Student: The target is the lineage-specific thermal regulator protein from Methanobrevibacter: MTDENDFNKSHEKLVKQFSNGITHNLILWIISKENIHGYGIMKKLEEFFNFDCNQCDIKINSSKVYPILSKMEKVGLIAGEWKVNENNKRVKYYSITEKGEIVLGHVQTHMSNVLNSPTWLAFFKDMTGMEINNEKRN

The starting minibinder is: SKRKREILSLRAFMFSFFGPSVLYRALSELLAASGGDSDNPASFTPEEIEEFKKYAEEAKKNHESMMKTLEDMMKLLE

Predicted starting complex, target first:
């Protein structure tokens, strides 16, 4: 009981730490695909984190997203532009910069290298139960 | 407990693929490429380089914290 409770607490911490780490990469990628405002980014992140969890209700709020946006803008990875809609309300839209595209490219290359690793690919296929065709890399 | 180790190994794989280590590596590679301040092939200003260093250090700390948490979970399965 106590050991199971401690394991569950560590699992929740691990999920939160993973969520925080991947969120930076996800935000940069989302902005690379479209000119988008902060609320739109939050909704896309919620879709990503909740797509396959019947009992999870992971909320993405402004207190987690806007500091990341501010940091990315400060380091030059994204650029913000204020636009005024028909109701005279200001909305900040984000777009990726050339520097941001370079950073995203490095992230994409690293992820591709991991996915193309024969060792990691064999491990992943074994863990998910997917069948591996013909070429054995044991 | 062998099943639990397999589950934790899969989660460690997902961390390697999607976690802060990927961001940390990308930022660190950009910082290394920007080390020649006079020729500036990436056009980073000194102020931008300082903010990149802070960002990279935060990503490194997040990675180390995740590795520690994973290590703690593995000890609970022993």

Tutor: Every structure and outcome here is computed, and none has experimental confirmation.

Student: Does substituting valine 22 to tyrosine, glutamate 51 to aspartate and methionine 73 to tyrosine help or hurt?

Tutor: It hurts predicted binding, so the starting design remains the template, our best so far. The binder's Val22 sits against the target's Val107, His110 and Met111, Glu51 against Lys74 and Val75, and Met73 among Phe7, Ser10, His11 and Leu14. Bulky tyrosines may crowd these sites, but the variant's placement is too uncertain to tell.

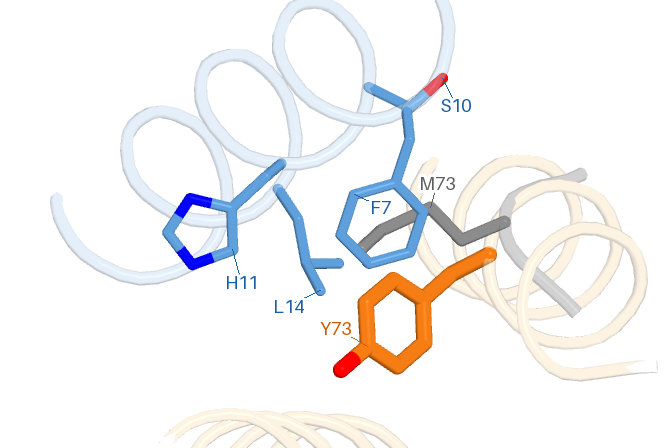
Methionine 73 to tyrosine, overlaid on the template's pose near target Phe7, His11 and Leu14, with the old side chain gray, the new orange and target residues blue. Each close-up shows one of several predicted models, with close polar atoms joined by dashes; the text follows the consensus of the predictions, so the two can differ.

Student: Tell me whether methionine 14 to tryptophan, leucine 23 to threonine, threonine 69 to tyrosine and methionine 73 to leucine affect binding.

Tutor: They seem to: predicted binding weakens, with no reliable pose, and the template stays. In it, Met14 grazes the target's Phe18, Leu23 meets His24, and Thr69 hydrogen-bonds to Gln17. A tyrosine might not fit in Thr69's place, though any of the four could be responsible.

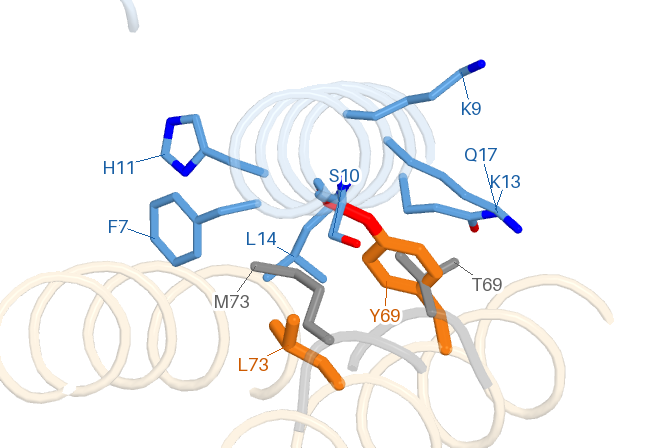
Threonine 69 to tyrosine and methionine 73 to leucine near target Phe7, Leu14 and Gln17.

Student: Suppose phenylalanine 44 to leucine and asparagine 62 to leucine were introduced. What would happen?

Tutor: Binding would likely improve, making this the template. Leu44, in the binder's loop, keeps the contact with target Lys99. On the second helix, Leu62 reaches the target's Gln17 and Asn20, where asparagine had no steady partner. That added packing may help, although contacts also shift elsewhere.

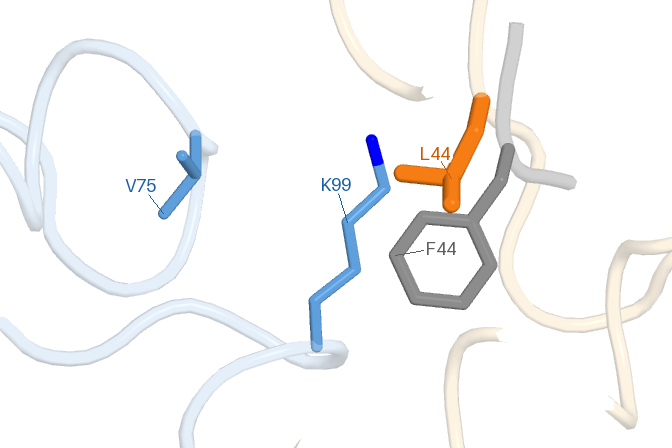
Phenylalanine 44 to leucine beside target Val75 and Lys99.

Student: Would you keep or drop a design with proline 41 to methionine and leucine 70 to lysine?

Tutor: Drop it; predicted binding suffers badly, and the model cannot place it confidently. The template's Pro41 only brushes target Glu98, while Leu70 rests on target Leu14. Lysine may bring a charge into that nonpolar contact, and losing proline may loosen the loop.

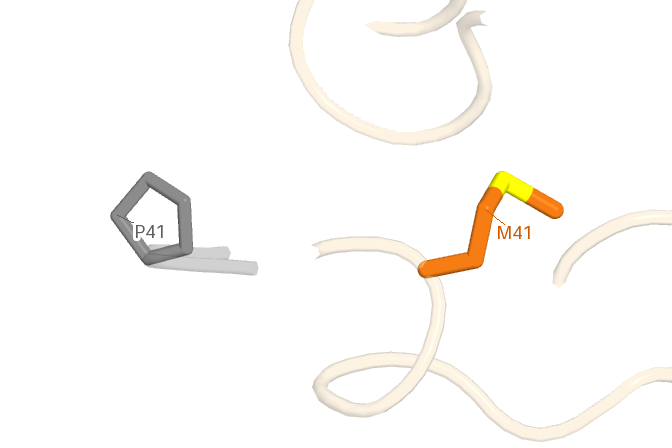
Proline 41 to methionine overlaid on the template's pose, with no target residue close enough to draw.

Student: Were the binder to carry glycine 19 to alanine and glutamate 51 to asparagine, how would it fare?

Tutor: Likely worse than the template, which stays. Gly19 lies close to the target's Phe18, Ile22 and Asn25, perhaps leaving little room for a side chain. Glu51 forms a salt bridge with target Lys74, which neutral asparagine cannot make. Without a dependable pose, both explanations are tentative.

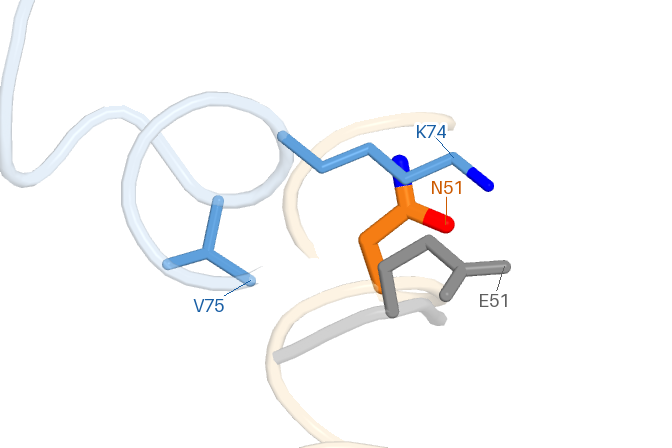
Glutamate 51 to asparagine near target Lys74 and Val75.

Student: Do leucine 44 to aspartate and tyrosine 55 to lysine help or hurt?

Tutor: They hurt predicted binding greatly, leaving no clear pose, so both are discarded. The template's Leu44 leans on target Lys99. Its Tyr55 hydrogen-bonds to the target's His24 and lies against Lys71, Met72 and Val75. Lysine offers no broad ring and puts a positive charge near Lys71, a plausible cost.

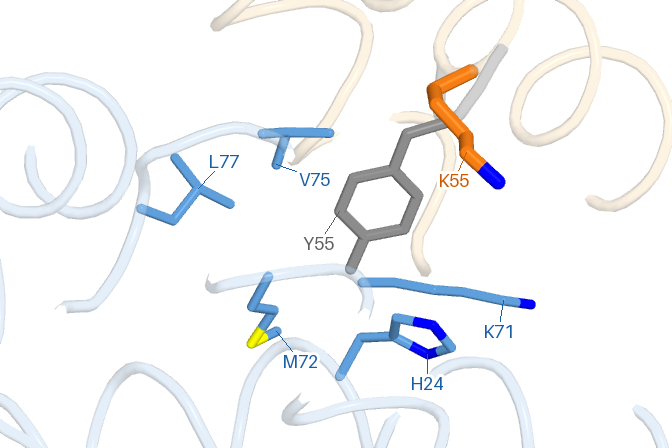
Tyrosine 55 to lysine among target His24, Lys71, Met72 and Val75.

Student: Tell me whether leucine 8 to isoleucine and phenylalanine 17 to lysine affect binding.

Tutor: They seem to: predicted binding improves, and both enter the template. On the first helix, Ile8 retains the contact with target Phe7. Lys17 still touches the target's Val114, presumably through its carbon chain, but loses the ring's contact with Trp120. These contacts don't explain the gain.

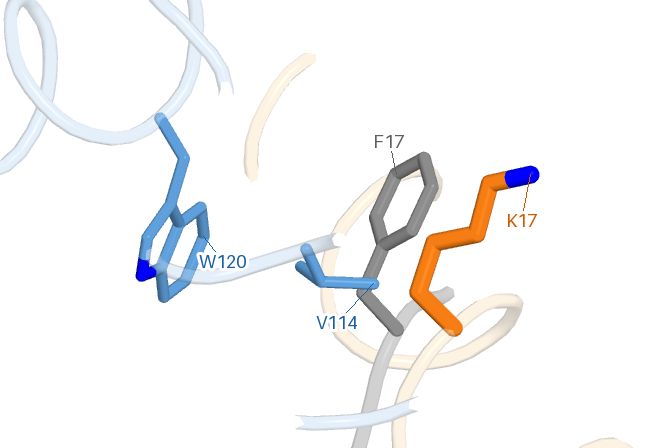
Phenylalanine 17 to lysine beside target Val114 and Trp120.

Student: Suppose we introduce arginine 5 to lysine and phenylalanine 52 to alanine. What happens?

Tutor: Binding likely improves, and this becomes the template. Neither residue at binder position 5 has a steady partner here. Ala52 keeps the target's Val75 but gives up Leu77, while binder Glu48 gains Val75. Removing the ring may let the helix settle differently, though the contacts offer no clear cause.

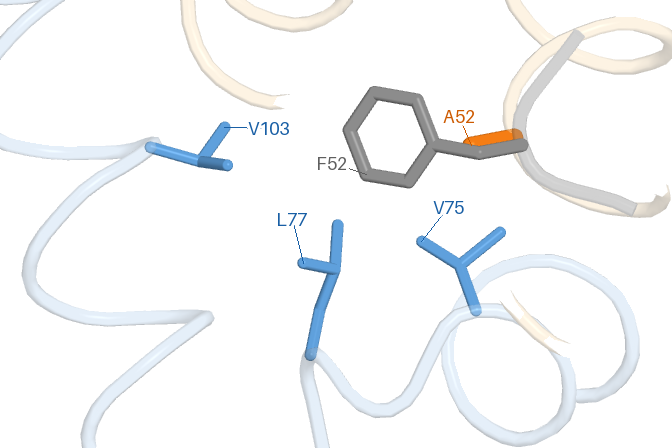
Phenylalanine 52 to alanine near target Val75, Leu77 and Val103.

Student: Would you keep leucine 30 to aspartate, glutamate 51 to serine and serine 65 to asparagine?

Tutor: Drop them; predicted binding falls sharply and the pose becomes uncertain. In the template, Leu30 covers the target's Val103, Glu51 meets Lys74 and Val75, and Ser65 hydrogen-bonds to Gln17. Burying aspartate against valine is probably costly, but its effect isn't isolated.

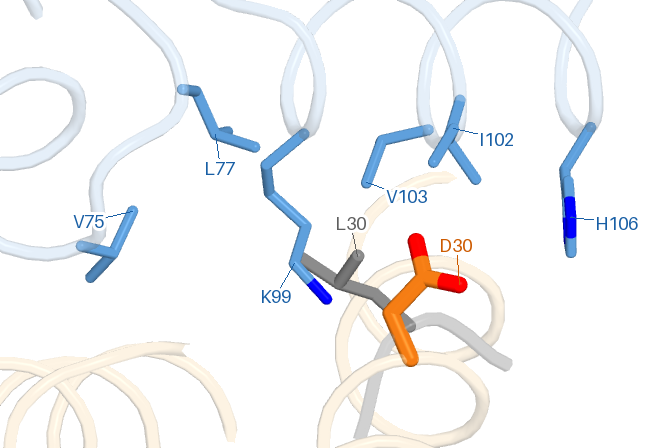
Leucine 30 to aspartate near target Ile102, Val103 and His106.

Student: With lysine 4 to glutamate, phenylalanine 13 to arginine and phenylalanine 15 to glutamate, how would the binder fare?

Tutor: Likely far worse, so the template stands. Its Lys4 touches the target's Phe7, Phe13 meets Trp120, and Phe15 meets Leu14 and Phe18. No convincing pose emerges, perhaps because two charges replace rings facing nonpolar surface.

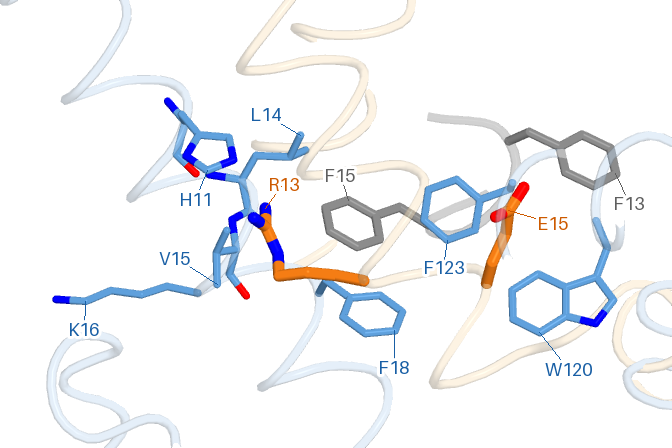
Phenylalanine 13 to arginine and phenylalanine 15 to glutamate, overlaid on the template's pose near target Leu14, Phe18 and Trp120.

Student: Do phenylalanine 15 to methionine and glutamate 29 to aspartate help or hurt?

Tutor: Neither, by prediction, so the template is unchanged. Met15 keeps the target's Phe18 but loses Leu14. The shorter Asp29 still hydrogen-bonds to the target's His110 and touches His106, though without the second hydrogen bond. Preserving each side chain's character may be enough.

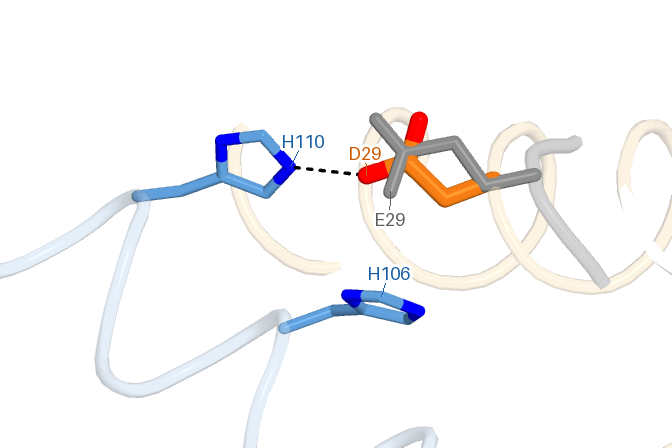
Glutamate 29 to aspartate beside target His106 and His110.

Student: Tell me whether leucine 10 to alanine, phenylalanine 15 to methionine and phenylalanine 18 to isoleucine affect binding.

Tutor: They seem to: predicted binding improves, and all three join the template. Ala10 withdraws somewhat from target Phe123, and Met15 again meets target Phe18. Ile18 keeps the target's Met111 and Val114, exchanging Leu115 and Trp120 for Phe18. Smaller nonpolar residues may fit together better here.

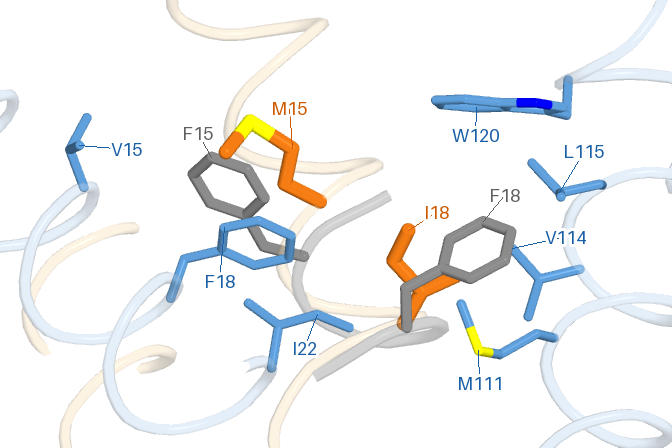
Phenylalanine 18 to isoleucine and phenylalanine 15 to methionine near target Phe18, Met111 and Val114.

Student: Suppose glycine 19 to serine, glutamate 29 to serine and methionine 66 to asparagine were introduced. What then?

Tutor: Binding would probably weaken greatly, with no trustworthy pose, so none is kept. The template's Glu29 hydrogen-bonds to the target's His106 and His110, which serine may not reach. Met66 lies across Leu14, Gln17 and Phe18 of the target, a largely greasy site for asparagine. Crowding at binder position 19 is also possible.

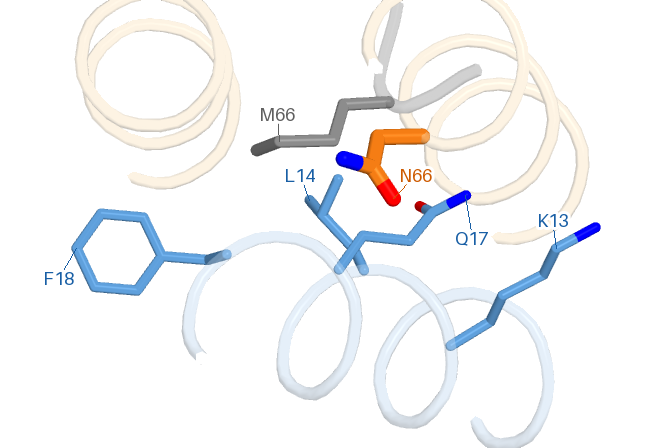
Methionine 66 to asparagine, overlaid on the template's pose near target Leu14, Gln17 and Phe18.

Student: Would you keep methionine 14 to phenylalanine, proline 20 to alanine, alanine 33 to glutamate and glutamate 51 to aspartate?

Tutor: Keep them as the new template; predicted binding improves. Phe14 extends methionine's contact with the target's Trp120 to Val114 and Leu115, and Glu33 adds a hydrogen bond to His106. Ala20 only skims target Gly21 but may regularize the helix. Asp51 retains target Lys74 while losing Val75; its presence here suggests it wasn't the main problem in the first design.

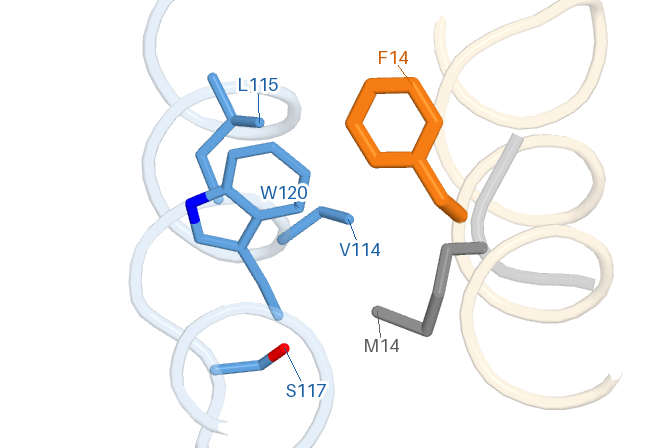
Methionine 14 to phenylalanine near target Val114, Leu115 and Trp120.

Student: How would glutamate 6 to leucine, glutamate 33 to lysine, leucine 44 to alanine and leucine 62 to glutamate fare?

Tutor: Likely worse than the template, which stays. Lys33 loses the hydrogen bond to target His106, and Ala44 hardly reaches target Lys99; either loss could matter. Binder position 62 makes only glancing contacts before and after, and position 6 has no steady ones.

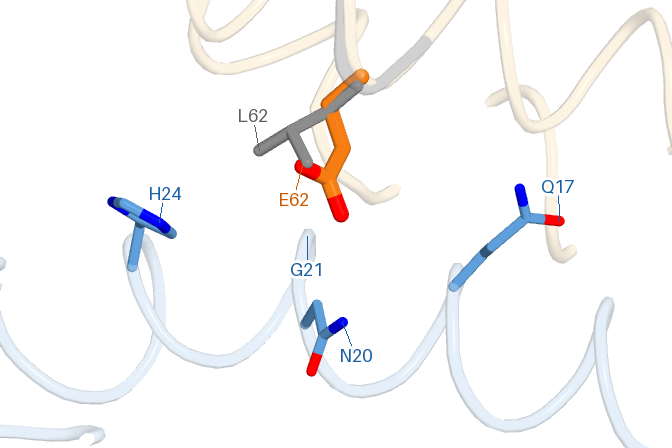
Leucine 62 to glutamate near target Gln17, Asn20, Gly21 and His24.

Student: Do valine 22 to alanine and glutamate 29 to aspartate help or hurt?

Tutor: Neither; predicted binding is about level, so the template remains. Ala22 keeps the target's Met111 but loses Val107 and His110, while Asp29 again holds the hydrogen bond to His110. Binder position 22 apparently tolerates a smaller residue.

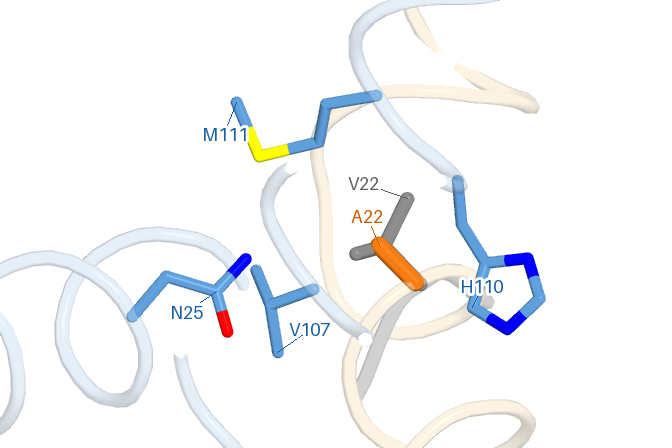
Valine 22 to alanine near target Val107, His110 and Met111.

Student: Tell me whether serine 9 to isoleucine, glutamate 29 to aspartate and alanine 59 to methionine affect binding.

Tutor: They seem to: predicted binding improves, and all are kept. Ile9 reaches target Phe7 and Met59 reaches target His24, where the smaller residues had no steady partners. Asp29 keeps its hydrogen bond to target His110. Having appeared in two level designs, it seems a less likely cause than the new packing.

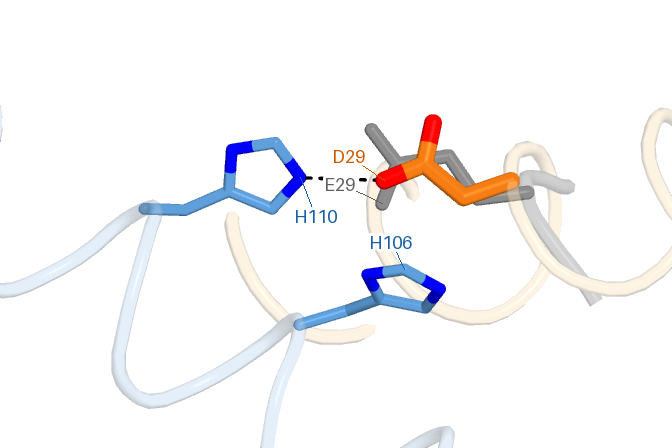
Glutamate 29 to aspartate next to target His106 and His110.

Student: Which design is best overall?

Tutor: That one, predicted to bind far better than the start, with a confidently modelled interface: SKRKKEIIIARAFFMSKIGASVLYRALSDLLAESGGDSDNPASLTPEEIEDAKKYAEEMKKLHESMMKTLEDMMKLLE

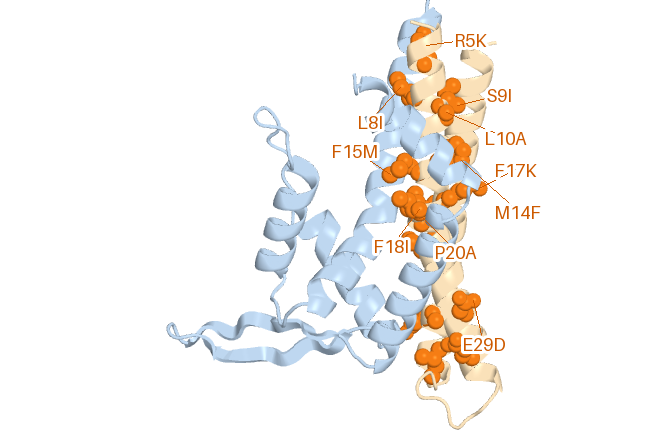
The whole final complex, target pale blue and binder pale orange, with side chains that differ from the start as orange spheres.

Student: What does this target want from a binder?

Tutor: The predictions favor nonpolar side chains along both helices, though grouped substitutions leave individual contributions uncertain. On the first helix, Ile8 and Ile9 cover the target's Phe7, Phe14 meets Trp120, Met15 meets Phe18, Ile18 and a small residue at 22 meet Met111, and Leu30 covers Val103. On the second, Met66, Leu70 and Met73 surround target Leu14, while aromatic Tyr55 and Met59 meet target His24. In the loop, Leu44 rests on target Lys99.

They also favor acidic residues at binder positions 29 and 33 for the target's His110 and His106, and at 48, 51 and 58 for its Lys99, Lys74 and Lys71. Small hydroxyl residues at 65 and 69 hydrogen-bond to target Gln17.

Designs fare worse when they put charged or polar groups at binder positions 13, 15, 30, 55, 66 or 70, tyrosine at 22, 69 or 73, or a side chain at Gly19. Yet bigger isn't always better: phenylalanines at 15, 17, 18, 44 and 52 all give way in designs predicted to bind more strongly.